An arginine on a loop of ureidoglycolate lyase from Robiginitomaculum sp. supplies the only positively charged side chain in a site made mostly of loops. This enzyme is the target of an 86-residue minibinder.

Target sequence: MTDPLTVQPLTRTAFAPFGQVIETDGHTAQSINQGHSMRFGELADLDITRENGAPTLSIFRSKPLPWPLVLHQMERHRLGSQAFIPLSGRNWLLMVAPPGDFVRDQIRAFLATGQQGVNFTAGTWHHFSLALNAVSDFLVIDRSETGVDCEEVTLEPPITIEALL

Starting binder: SESEEARAELKEKISRLSVPTLEALREILRRVAEEGMSLDDAKAEIQAVLEAAEDAGEVDGISTKLVAEQVLGAVASYLGLPPPKR

Co-folded model of the target and the binder:
């Protein structure tokens, strides 16, 4: 059982139960293109073809929620992973729980930088609020028809995030 | 208004700061709010933190005429905290 929900920095170690962090820091790169580029490969395990799924690519334009941040529900997609890559350069928010049966005490909150994306493992529970401060765009890579496998749980009572950091 | 535009620009820059930089500013805010740190002392520390962030490429164009109360107010607003009290 954790203390009240707090927001912690996004790190690969802390995020491991929920998926992968897409970033260059801490990764070994391969020099390619005659030295003009560095490749930071294998950052995420895209799992988006189960049951004849196809990859899709979308942009989510997300509105920030007002303070206080109140979580009323969590959702998951059991048939595929879902990657979010920030396009606006702003820090953003992640509220997640591990795959499997939903357990309220396992919810974690992360503050991500504008240089960090994530890939949720298939079935990772998450809240839809991503943007902080201003409307922000995210590149999303997920399985076709992700909405048809969306599962929700209601948080009663709701969870309030008191502050970032 | 000019004041509203300045606050919006500051808040936008804060939204791009690294987590260590935000944590440093959060600690200054805490010391002002809880330990009686003066705004004059806070200004010096805020300036040092923001200059380091600019040197690291986190933000551009940090004003040399920053006002500590305005910066801490913007940080508090961004983080969901009450503004500092005097």

Every structure and binding outcome here comes from computation, not experiment.

That arginine is target R90. Residues belong to the binder unless marked as the target's. Each trial mutates the working design, meaning the best so far, and is compared with it.

On a budget that covers only predicted improvements, does E12N with E23V and S77G qualify? E12 in helix 1 rests against target R90 and forms a salt bridge with it. E23 in helix 2 grazes target P9 and L165, and S77 in helix 4 grazes target W67. It doesn't; predicted binding goes down. The variant cannot be placed reliably. Losing the charge opposite target R90 may matter, but no mutation is tested alone.

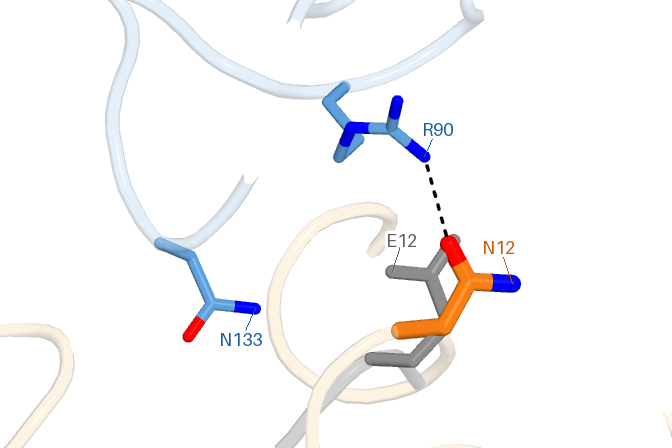
E12N is shown near target R90 and N133, with the old side chain gray, the new one orange and target residues blue. Throughout, dashed lines are the polar contacts of just the one model drawn; the discussion ignores those that don't recur across predictions.

Will the target be bound less tightly in the prediction after V19L and L79P? V19 in helix 2 nestles against target P9, L111 and L165, while L79 in helix 4 lies against target L164, their backbones hydrogen-bonded. Yes, far less tightly, as modelled. No dependable pose emerges. Proline lacks an amide hydrogen and distorts helices, so it may spoil the backbone pairing, though V19L could contribute.

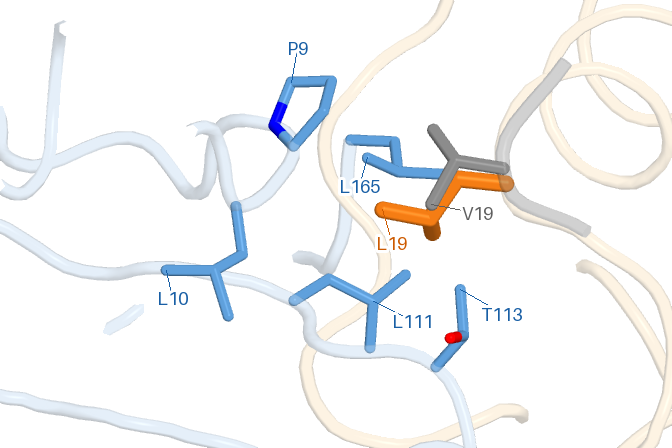
V19L is overlaid on the earlier pose, near target P9, L111 and L165.

Is K11R something I'd regret ordering? K11 in helix 1 leans on target N133. Probably; predicted binding gets worse. The binder's placement becomes uncertain. Arginine keeps the positive charge, so its bulkier tip may be the difficulty.

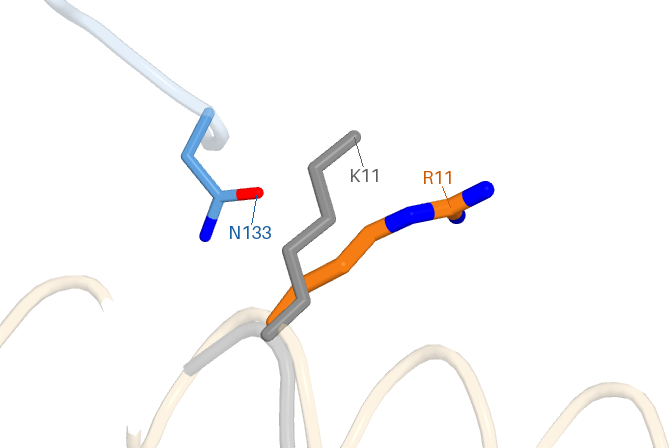
K11R is overlaid on the earlier pose, beside target N133.

Do L17N, R26F and L79V bring a predicted gain in affinity? The backbone of loop residue L17 hydrogen-bonds to target N91, R26 in helix 2 brushes target L165, and L79 pairs with target L164. No, computed affinity falls sharply. With no trustworthy pose, the cause stays open. Valine is shorter than leucine and less suited to helices, which might unsettle position 79.

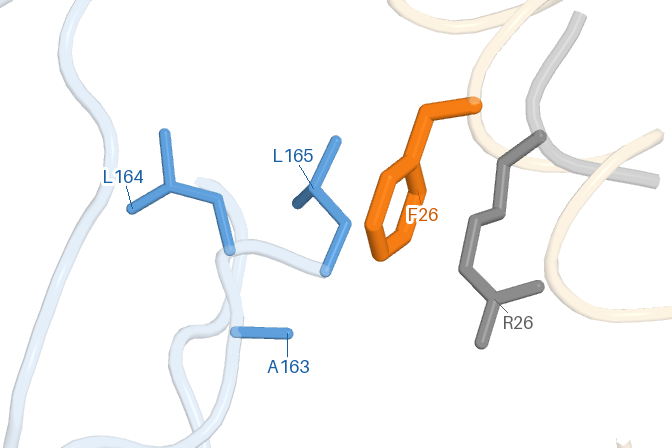
R26F is overlaid on the earlier pose, near target A163, L164 and L165.

Does S15D leave predicted binding unchanged? S15 in helix 1 sits against target R90 and N133 and makes backbone hydrogen bonds with target N91. No, predicted binding goes up, and S15D enters the working design. D15 keeps those contacts. Y78 in helix 4 gains a hydrogen bond to target N91, while E12 loses its packing against target R90, and L22 against target L165. A negative charge near the arginine plausibly explains the gain.

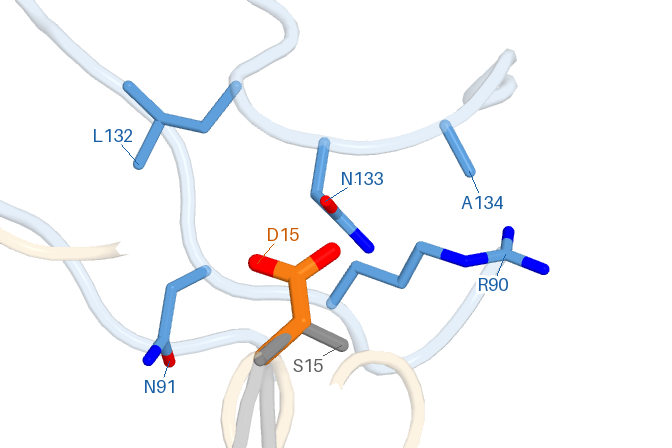
S15D is shown with target R90, N91 and N133.

Is E23K with L79M harmful or helpful? E23 lies at the fringe of target P9 and L165, and L79 holds target L164 through packing and a backbone bond. Very harmful, the prediction suggests. The variant finds no convincing position, so the charge reversal and the more flexible methionine both remain suspects.

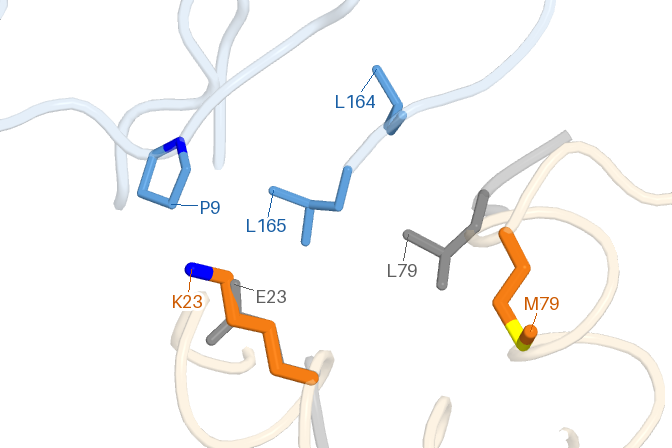
L79M and E23K are overlaid on the earlier pose, near target P9, L164 and L165.

If I can afford only predicted improvements, does S18Y with G80K qualify? Both sit in loops, S18 skimming target T113 and G80 skimming target E162 and A163. It doesn't; predicted binding drops steeply. The new contacts cannot be read reliably. Larger side chains may crowd these loops, or position 80 may need glycine's backbone freedom.

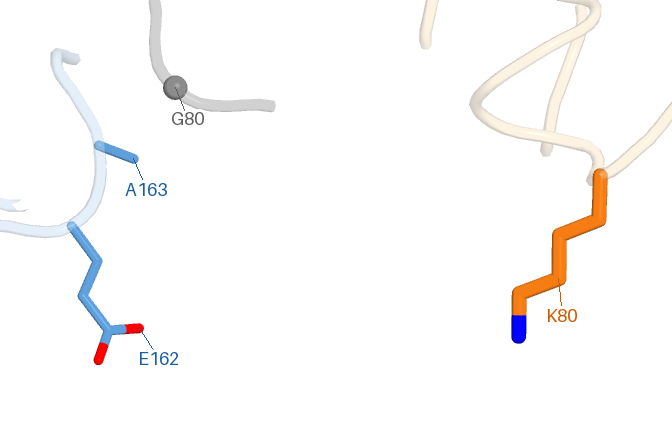
G80K is overlaid on the earlier pose, beside target E162 and A163.

Will the modelled grip on the target loosen after E54N and E58L? Neither E54 in helix 3 nor E58 in a loop touches the target consistently. Yes, it is predicted to loosen greatly. The pose is unresolved, and contacts do not explain the loss. Removing negative charges might affect the binder's fold or its longer-range attraction to the site.

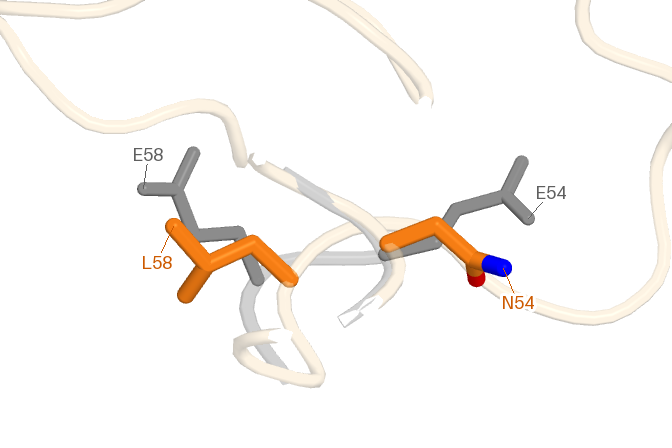
E58L and E54N are shown with no target residue close enough to draw.

Would I regret ordering E12D with I14L? Both are in helix 1, where E12 forms its salt bridge with target R90 and I14 just reaches target N91. No, predicted binding improves, and both join the working design. D12 keeps the bridge, and L14 stays marginal. A shorter acid might hold the bridge with less motion, or leucine might steady the helix, but the contacts do not settle it.

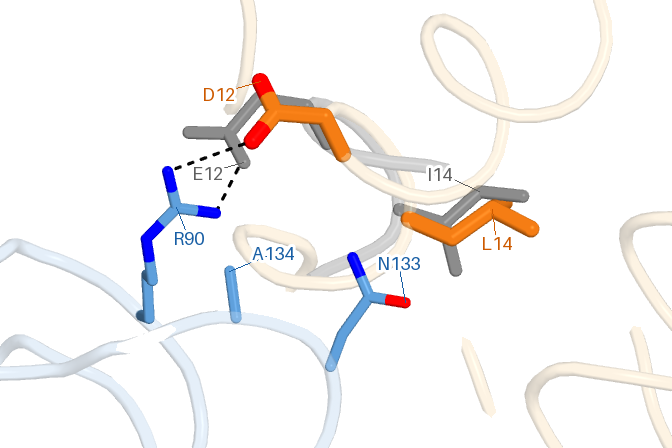
E12D and I14L are shown with target R90, N133 and A134.

Is L79M alone predicted to be a gain-of-affinity mutation? L79 rests on target L164 and bonds to its backbone. No, it greatly reduces computed affinity. No reliable arrangement emerges. In this background, flexible methionine may anchor the contact less well than branched leucine.

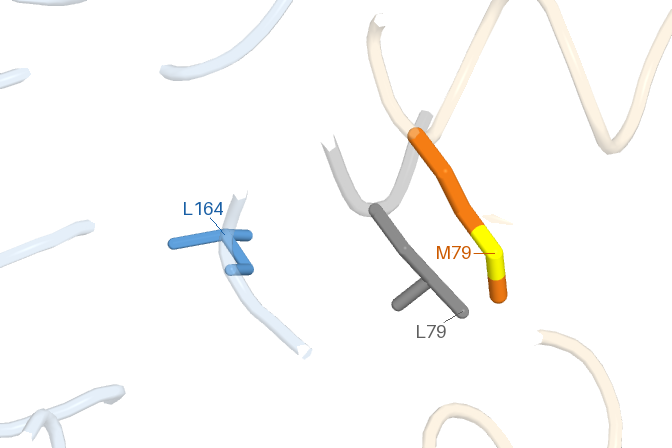
L79M is shown beside target L164.

Does K11F with L79M leave predicted binding unchanged? K11 now only brushes target N133, and L79 still pairs with target L164. No, predicted binding goes far down. The placement is again doubtful. L79M alone suffices for such a loss, so little can be inferred about the phenylalanine.

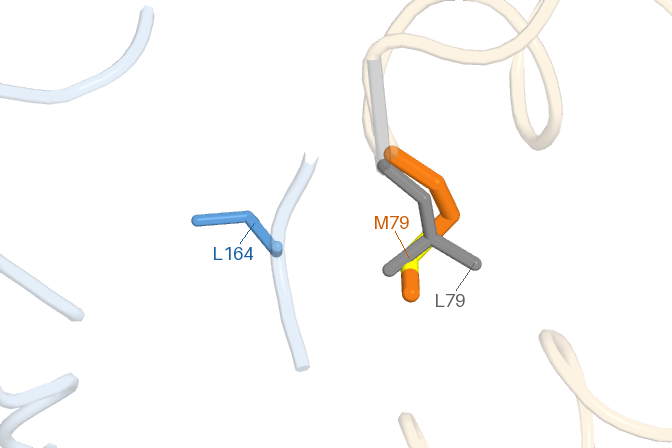
L79M is drawn with target L164.

Are R7Q, V67S and L79M together harmful or helpful? R7 in helix 1 and V67 in a loop have no lasting target contact, while L79 lies paired with target L164. Very helpful, according to the prediction, and all three enter the working design. M79 keeps the backbone bond and packs against both target L164 and L165. Y78 gains a backbone hydrogen bond to target W67, loop residue L81 settles against target A163, and V19 loses target L165.

Since L79M alone does badly in the same background, R7Q, V67S or both must make the difference. They may adjust the fold so that methionine fits, though neither shows a contact that explains it.

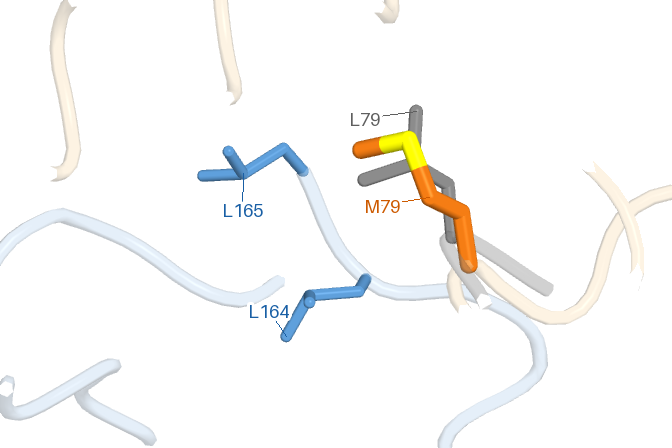
L79M is shown with target L164 and L165.

With money only for predicted gains, does V19L with E23D qualify? V19 fits against target P9 and L111, and E23 grazes target P9 and L165. It doesn't; predicted binding declines. L19 keeps valine's partners, and L19, D23 and R26 all now press on target L165. However, R26 loses its hydrogen bond to that residue's backbone, and R16 stops packing against target R90. The added packing may nudge the binder away from better contacts.

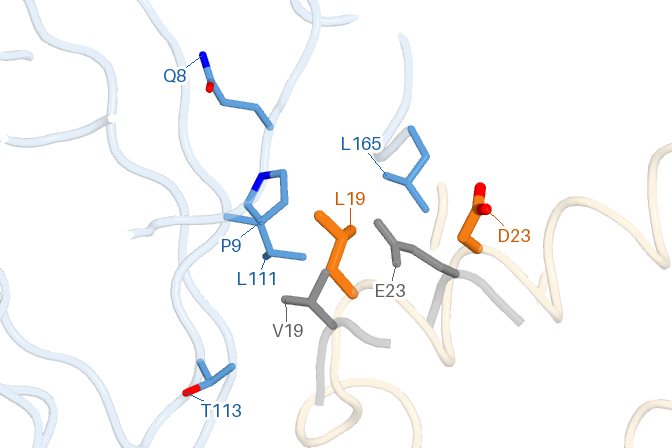
V19L and E23D are shown with target P9, L111 and L165.

Is the target expected to be held less tightly after K11T, V19L and Y78W? K11 brushes target N133, and V19 meets target P9 and L111. Y78 lies against target L132, N133 and L164, with a backbone hydrogen bond to target W67. Yes, far less tightly, as computed. T11 packs against target N133, L19 trades target L111 for L165, and W78 loses target W67 and N133. D15 gains a hydrogen bond to target N133 but loses the salt bridge it now has with target R90. M79 and L81 slip off target L165 and A163, respectively. The bulkier side chains may shift the whole interface, though none can be blamed alone.

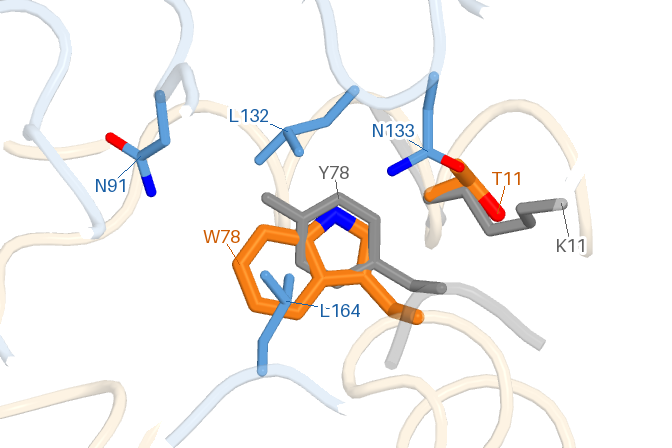
Y78W and K11T are shown with target N91, L132, N133 and L164.

Is L17Q with S77L an order I'd regret? L17 bonds through its backbone to target N91, and S77 lightly touches target W67. Probably; predicted binding gets much worse. Both contacts persist, but R26 loses its hydrogen bond to target L165, and M79 its packing there. The local contacts offer no explanation; perhaps L17 supports the binder's own core.

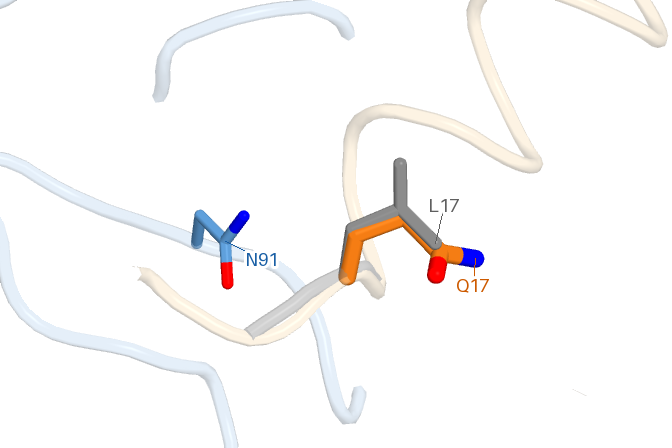
L17Q is shown beside target N91.

The best design carries R7Q, E12D, I14L, S15D, V67S and L79M. It has a confidently modelled interface and is predicted to bind far better than the start.

Its sequence: SESEEAQAELKDKLDRLSVPTLEALREILRRVAEEGMSLDDAKAEIQAVLEAAEDAGEVDGISTKLSAEQVLGAVASYMGLPPPKR

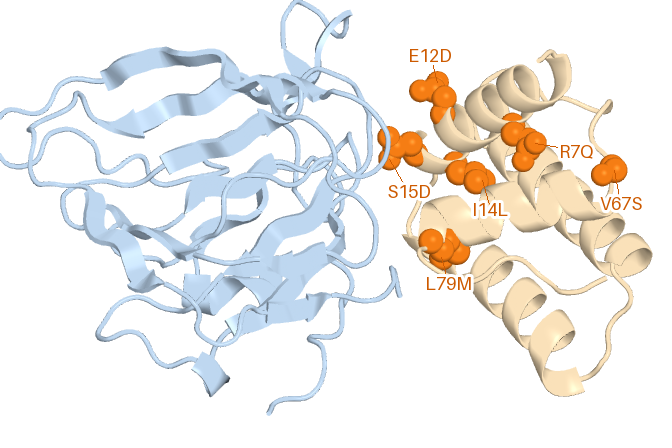
The whole final complex shows the target in pale blue and the binder in pale orange, with side chains changed from the start as orange spheres.

The predictions favor a binder that serves both a polar and a hydrophobic patch. At the polar one, they favor short acidic side chains at 12 and 15 facing target R90, with backbone hydrogen bonds from 15 and 17 to target N91 and a bond from R16 to the backbone of target S88. At the hydrophobic one, they favor compact valine at 19 against target P9 and L111, and tyrosine at 78 across target L132, N133 and L164. R26, M79 and L81 hold the target's C-terminal end. Position 79 calls for a hydrophobic residue that preserves backbone pairing with target L164: leucine, or methionine when accompanied by R7Q and V67S.

The predictions disfavor K11R and L79M alone. They also disfavor combinations that enlarge 19 or 78, put proline or valine at 79, make 17 polar, add bulk at 18 and 80, or remove the acids at 12, 54 and 58, although those trials do not isolate a cause.